# A helical minibinder against a peptidase M15A domain

The binder covers a surface of loops and short helices on a peptidase M15A C-terminal domain-containing protein, where exposed tyrosines and small nonpolar side chains lie among polar groups. All structures and binding effects described here come from computation and have not been measured experimentally.

Target sequence: MAMLSAHFSESEFACKHCGELPAYGISSALLTGLERLRARLGRPINITSGYRCPVHNAAVGGVSNSQHVAGTAADIYVDGVSTRELARICKQIFDGVGTYVSQGFVHVDMRAGGSVPGYYLWEG

Starting 68-residue binder: MSEKEKEEMKRIYKRIIRILEKIRMALHLFYHLNKKSMSEKEKEEMKRIMKLNLNASMRANVMLKALD

A model of the two together, with the target as the first chain:
Amino acid sequence: MAMLSAHFSESEFACKHCGELPAYGISSALLTGLERLRARLGRPINITSGYRCPVHNAAVGGVSNSQHVAGTAADIYVDGVSTRELARICKQIFDGVGTYVSQGFVHVDMRAGGSVPGYYLWEG
Amino acid sequence: MSEKEKEEMKRIYKRIIRILEKIRMALHLFYHLNKKSMSEKEKEEMKRIMKLNLNASMRANVMLKALD
């Protein structure tokens, strides 16, 4: 099992359609942000969607400019932490935070390398 | 800079960011569909171009934030 960081492996981010990782790997800023989040919460982070190849992204109705295609995004949830509380904490770490309460996950992305935490916020 | 000038510059940076994102999607699609027929040199050049695109997007976002 190849580890990308202390607590996150390659397989957690691989595209569910093609099994691959993006051309230049998963964003180091994303991994750093996820490790910070994990340390702050003291709980494992579940990744439901990481990299999406362009074909898979189109098939699931993803927007054409999805950060999942760039390897800079992950959809996450944490057992024992509500979706809204998770999103609140993520806004302090990640550039983009999408809160999907009805689906039970938070989208996080490092579209600007972590330089503008909480700058891109939305609800799904 | 006036508030009017700040708003116009923000619009310009937002447009640049959208364009960079569209280019990034096209690059990833091209690579995904063609990588098995690409030489190692071609793959490395595509990866380099993808990195340049992402770095430009990061710089544009930093500039946009600085106008707030």

The binder's first helix runs past the target's Val69 and Pro54 to Glu20. Its second helix crosses the target's Ala23 and Tyr24, then continues to Ala112, Tyr119 and Tyr120. Mutations are always in the binder, and each trial is compared with the parent, the best design up to that point.

## The first helix and the C-terminus

In trial 1, His32Leu is predicted to be strongly deleterious. The binder's His32 rests against the target's Cys53 and Pro54, whereas the leucine variant cannot be placed reliably on the target. The starting design may depend on the flat, polar ring here.

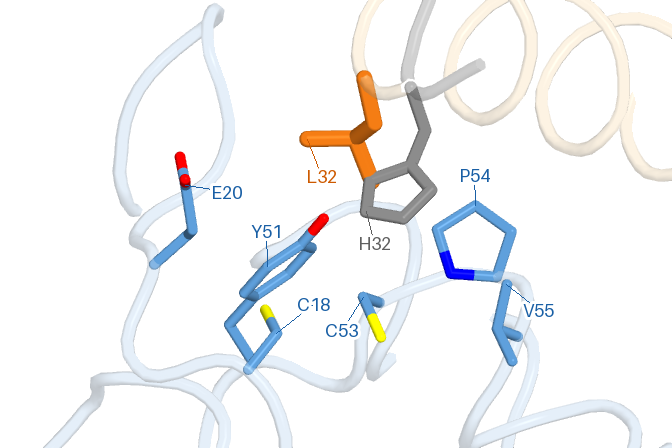
His32Leu near target Cys53 and Pro54, with the old side chain in gray, the new one in orange and target residues in blue. The close-ups each come from a single predicted structure, whose polar contacts are dashed; the discussion ignores those that don't recur across predictions.

Glu21Pro/Asp68Ile, in trial 2, is expected to give a much weaker binder. Glu21, in the first helix, only grazes the target's Gln67 and Arg111, while the terminal Asp68 lies against target Tyr119 and hydrogen-bonds to it. The variant has no dependable binding mode. Proline can disrupt a helix and an isoleucine side chain cannot hydrogen-bond, so either could contribute.

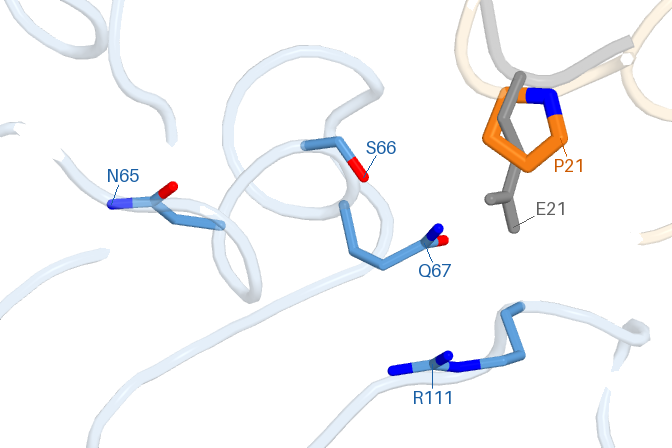
Glu21Pro with target Ser66, Gln67 and Arg111.

## Along the second helix

Trial 3 introduces Lys51Leu/Met58Gln, which is predicted to be beneficial. Lys51 has no stable partner, but leucine reaches the target's Tyr24, plausibly adding nonpolar cover to the ring. Gln58 keeps the methionine's contact with target Ala112 and gives up Gly113. The two effects cannot be separated, and both mutations enter the parent.

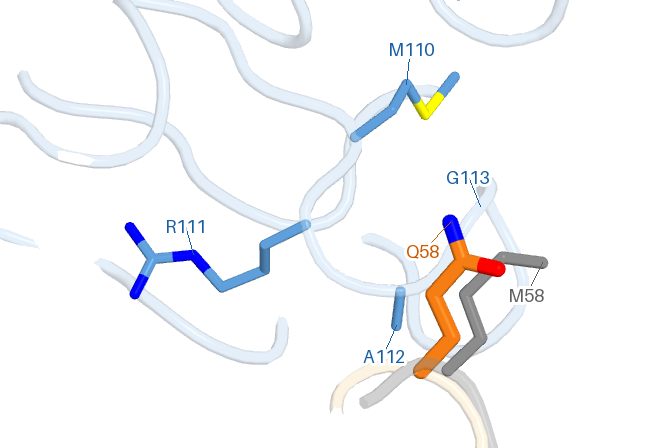
Met58Gln beside target Ala112 and Gly113.

Asp68Asn is predicted to be neutral in trial 4. Asparagine retains the hydrogen bond to the target's Tyr119, although the packing against it is lost. A negative side chain therefore seems unnecessary here. The parent keeps Asp68.

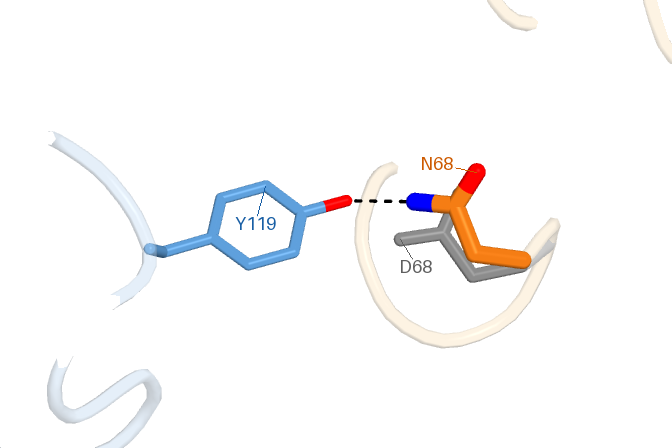
Asp68Asn beside target Tyr119.

With Ser57Tyr, trial 5 is expected to yield a stronger binder. The short serine only brushes the target's Arg111, whereas tyrosine hydrogen-bonds to target Gln67. The binder's Arg24 also gains a hydrogen bond to the backbone of target Ser66 and contact with Ala70, while binder Asn61 leaves target Ala112. Longer reach probably helps secure both helices around this polar site. Tyr57 is carried forward.

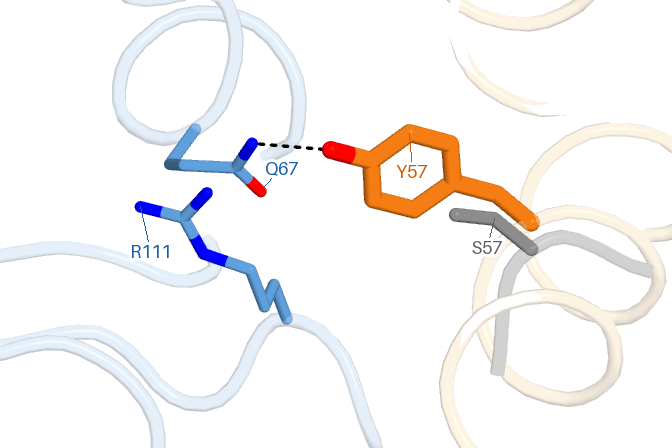
Ser57Tyr with target Gln67 and Arg111.

## The Ser66, Pro54 and Tyr119 patches

In trial 6, Arg24Phe/Leu29Tyr is predicted to be harmful. The binder's Arg24 hydrogen-bonds to the target's Ser66 and Gln67; phenylalanine lies against Ser66, Val69 and Ala70 but cannot replace those bonds. Tyr29, like leucine, touches target Pro54. New hydrogen bonds from binder Glu21 to target Ser66 and from binder Gln58 to the target's Met110 backbone evidently do not compensate. Loss of arginine is a likely cause, though it is not isolated.

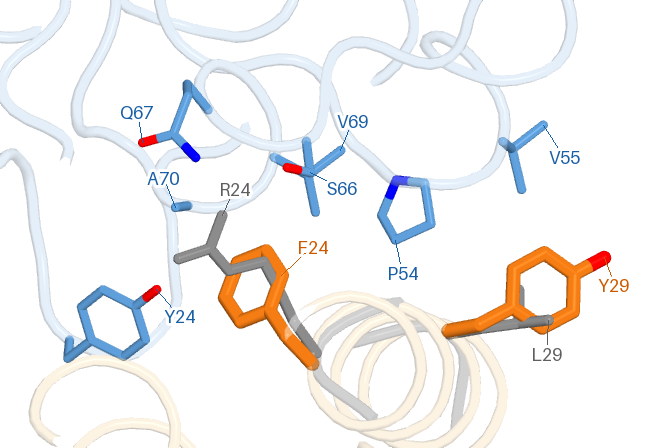
Arg24Phe/Leu29Tyr with target Pro54, Ser66, Gln67, Val69 and Ala70.

Trial 7 tests Lys65Arg, predicted to be harmless. Both long, positive side chains lie across the target's Val116 and Tyr119, which may explain their equivalence. Lys65 stays.

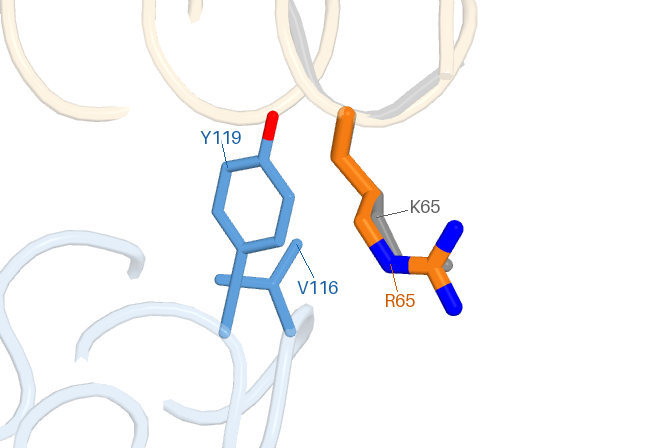
Lys65Arg against target Val116 and Tyr119.

His32Leu returns in trial 8 and, on the current parent, is predicted to be neutral. Leucine exchanges the histidine's contacts with target Cys18, Cys53 and Pro54 for one with Val55. Meanwhile, binder His28 reaches target Pro54, and binder Tyr57 settles against target Gln67. The contrast with trial 1 suggests that the mutations adopted since then make the interface less reliant on His32, which is nevertheless retained.

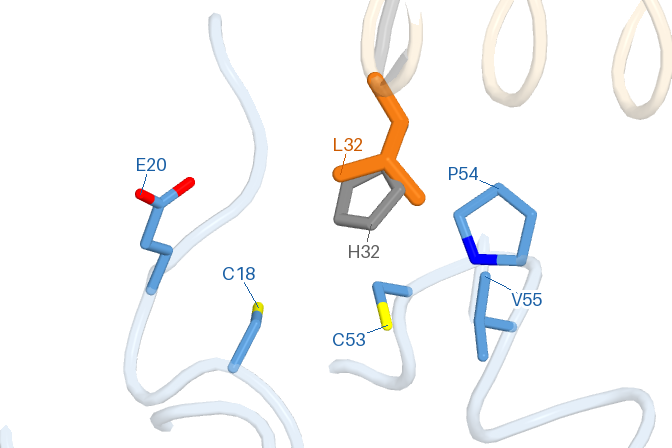
His32Leu among target Cys18, Cys53, Pro54 and Val55.

Leu29Ile/Asn61Asp, in trial 9, is predicted to be severely deleterious. Ile29 still touches the target's Pro54, and Asp61 preserves both packing and hydrogen bonding with target Tyr120. Binder Met25 loses target Ser66, but binder His28 and Gln58 gain contacts, so the contacts offer no clear explanation. Partly burying a new charge, or placing a β-branched residue in a helix, could be costly.

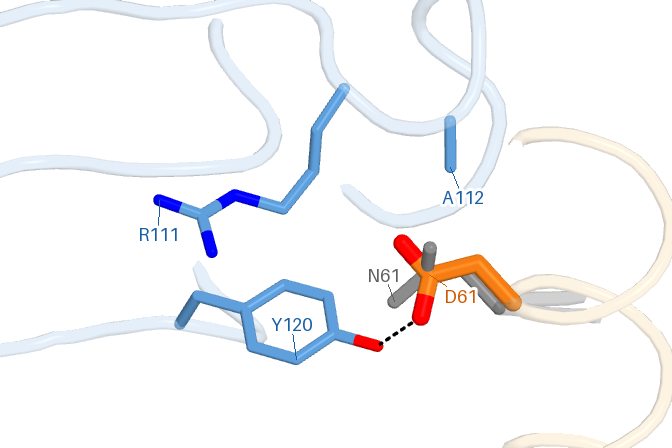
Asn61Asp with target Arg111, Ala112 and Tyr120.

## Around target Tyr24 and Val116

A far weaker binder is expected from Tyr31Trp/Met50Tyr in trial 10. Trp31 extends the tyrosine's contact with target Ala23 to Tyr24, and Tyr50 replaces methionine against that same ring. The binder shifts: its Leu27 engages target Tyr24, and its Arg24 loses the hydrogen bonds to target Ser66 while gaining one to the Arg111 backbone. Two larger rings may crowd this region.

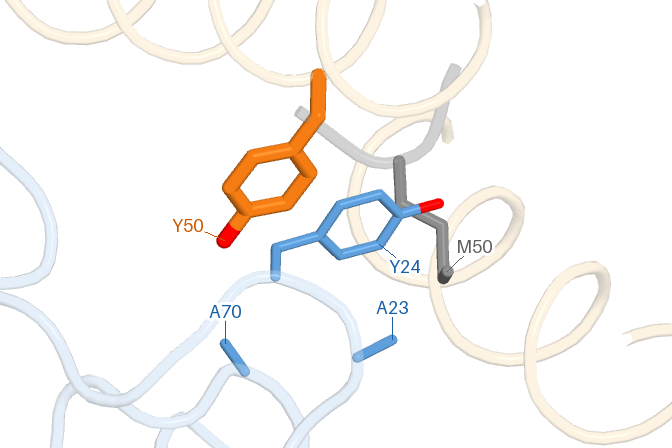
Met50Tyr with target Ala23, Tyr24 and Ala70.

For trial 11, Leu29Trp/Lys65Arg is predicted to be neutral. Tryptophan keeps target Pro54 and adds Val55, while Arg65 reproduces the lysine's contacts. Binder His32 trades target Cys18 for Val55. Since Lys65Arg alone is also neutral, position 29 appears to have room for a large ring without profiting from it. Neither mutation is kept.

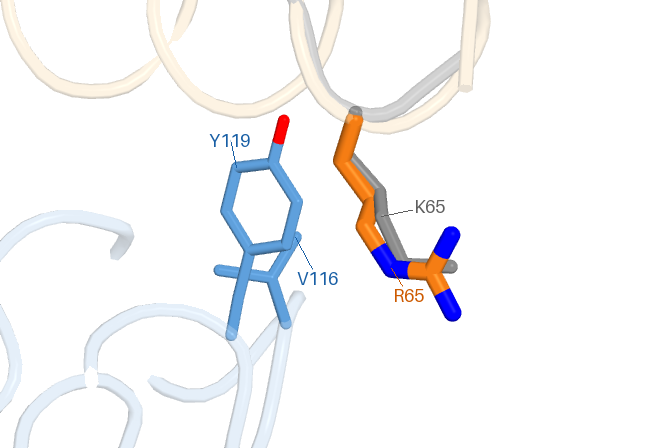
Lys65Arg alongside target Val116 and Tyr119.

Trial 12 combines Leu54Phe/Lys65Glu and is predicted to be very harmful. Leu54 sits on the target's Tyr24, but phenylalanine contacts Thr72 instead. Glu65 still meets target Val116 and Tyr119, with the charge reversed. Uncovering Tyr24 or placing a carboxylate against its ring-bearing counterpart Tyr119 could each account for the result.

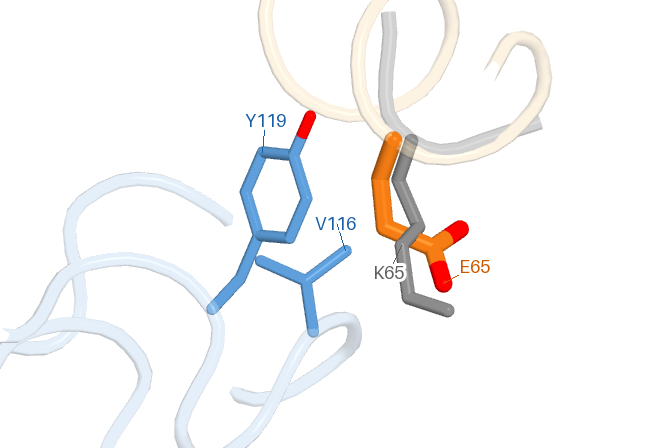
Lys65Glu against target Val116 and Tyr119.

Met50Val, in trial 13, is expected to make a much weaker binder. Valine still touches the target's Tyr24, and binder Lys47 now does too. However, binder Arg24 loses its hydrogen bonds to target Ser66, and binder His32 loses target Cys18. Together with trial 10, this suggests that flexible methionine seats the helices in a way that neither a short branched side chain nor a rigid ring reproduces.

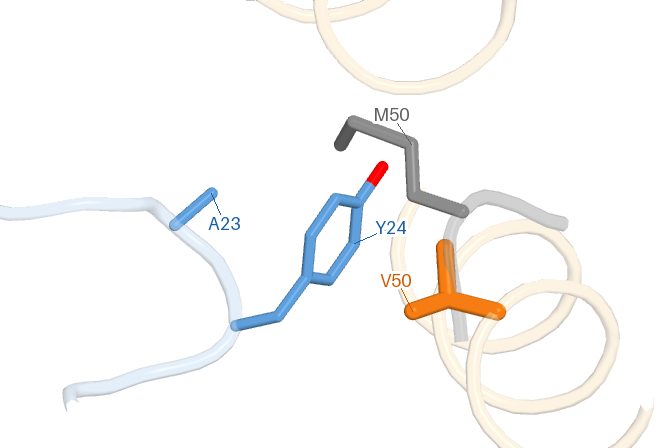
Met50Val beside target Ala23 and Tyr24.

In trial 14, Lys47Val is predicted to be harmless. The contact moves from the target's Ala23 to Tyr24, apparently an even exchange, so the lysine's charge seems dispensable. The parent is unchanged.

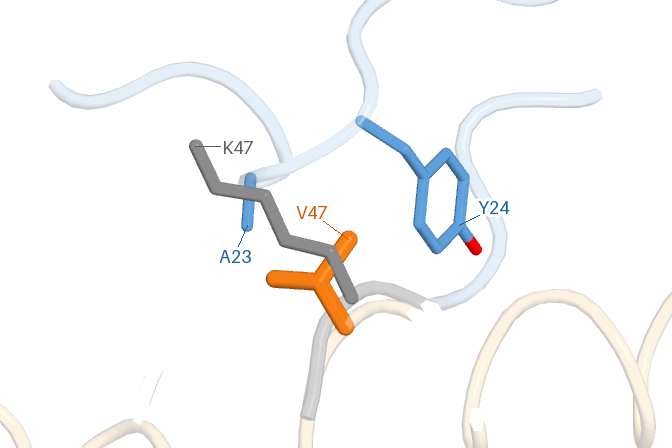
Lys47Val beside target Ala23 and Tyr24.

## Around target Gln67

His32Val/Tyr57Gln is predicted to be strongly deleterious in trial 15. Valine keeps target Pro54 but loses Cys18 and Cys53. Gln57 only skims target Gln67 and Arg111, without the tyrosine's hydrogen bond, and binder Arg24 lets go of the target's Ser66 backbone. This largely undoes the gains of trial 5, although Val32 may share the responsibility.

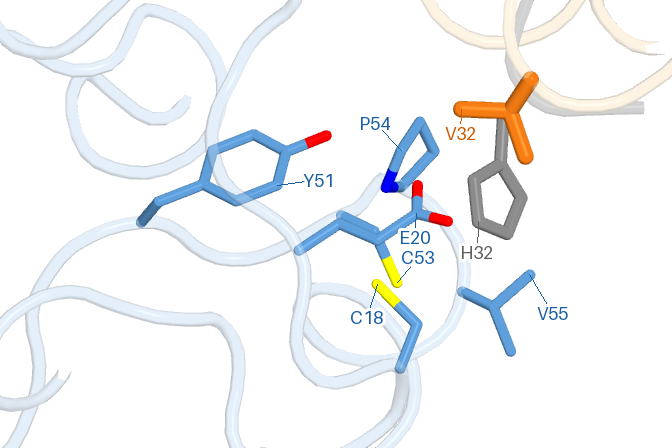
His32Val with target Cys18, Cys53 and Pro54.

Trial 16 makes Glu21Pro alone, and a far weaker binder is expected. Glutamate has only glancing contact with target Ser66 and Gln67, and proline with Ser66. The losses lie elsewhere: binder Tyr57 no longer hydrogen-bonds to target Gln67, and binder Leu64 and Asp68 stop packing against target Tyr119. Proline lacks a backbone NH and probably distorts the first helix, which could also explain trial 2.

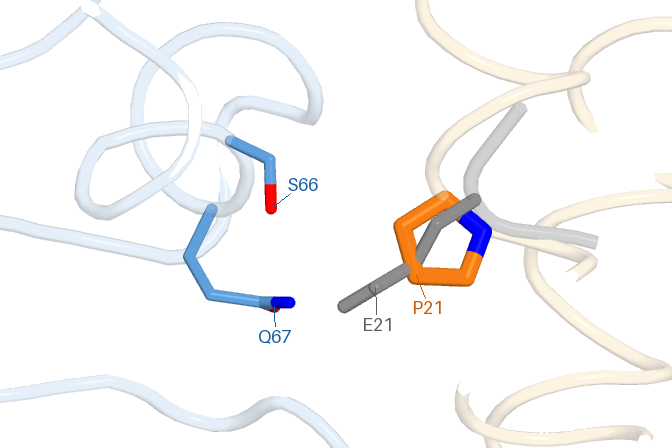
Glu21Pro near target Ser66 and Gln67.

## The complete interface

The best design overall is that of trial 5, carrying Lys51Leu/Ser57Tyr/Met58Gln. It is expected to be a much stronger binder than the starting design, and its interface is modelled with confidence.

Final binder: MSEKEKEEMKRIYKRIIRILEKIRMALHLFYHLNKKSMSEKEKEEMKRIMLLNLNAYQRANVMLKALD

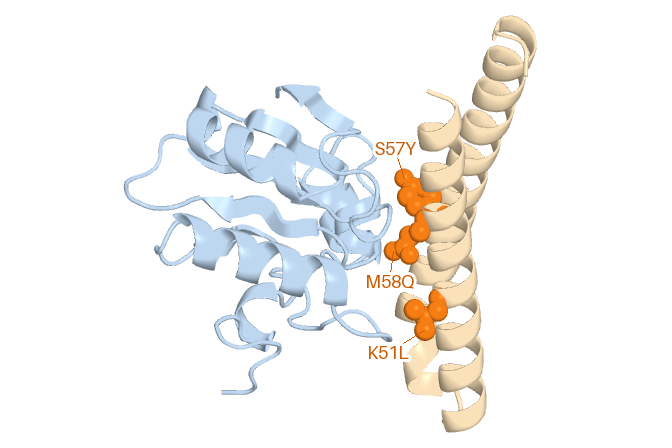
The final complex, with the target in pale blue, the binder in pale orange and side chains that differ from the start as orange spheres.

The predictions favor nonpolar cover for the target's Tyr24, supplied by binder Met50, Leu51 and Leu54, with methionine preferred at 50. At the target's Ser66 and Gln67, they favor long hydrogen-bonding side chains, namely binder Arg24 and Tyr57. Target Tyr119 and Tyr120 are met by binder Asn61, Leu64, lysine or arginine at 65, and aspartate or asparagine at 68. Binder Met25 and His28 cover target Val69, and binder Lys35 forms a salt bridge with target Glu20, though these positions are untested.

Binder positions 29 and 47 appear tolerant, while histidine is the safer choice at 32 because leucine is accepted only in the improved design. The predictions argue most directly against proline at 21 and valine at 50. On evidence from paired mutations only, they also discourage removing Arg24, enlarging the side chains at 31, 50 and 54, and introducing acids at 61 or 65.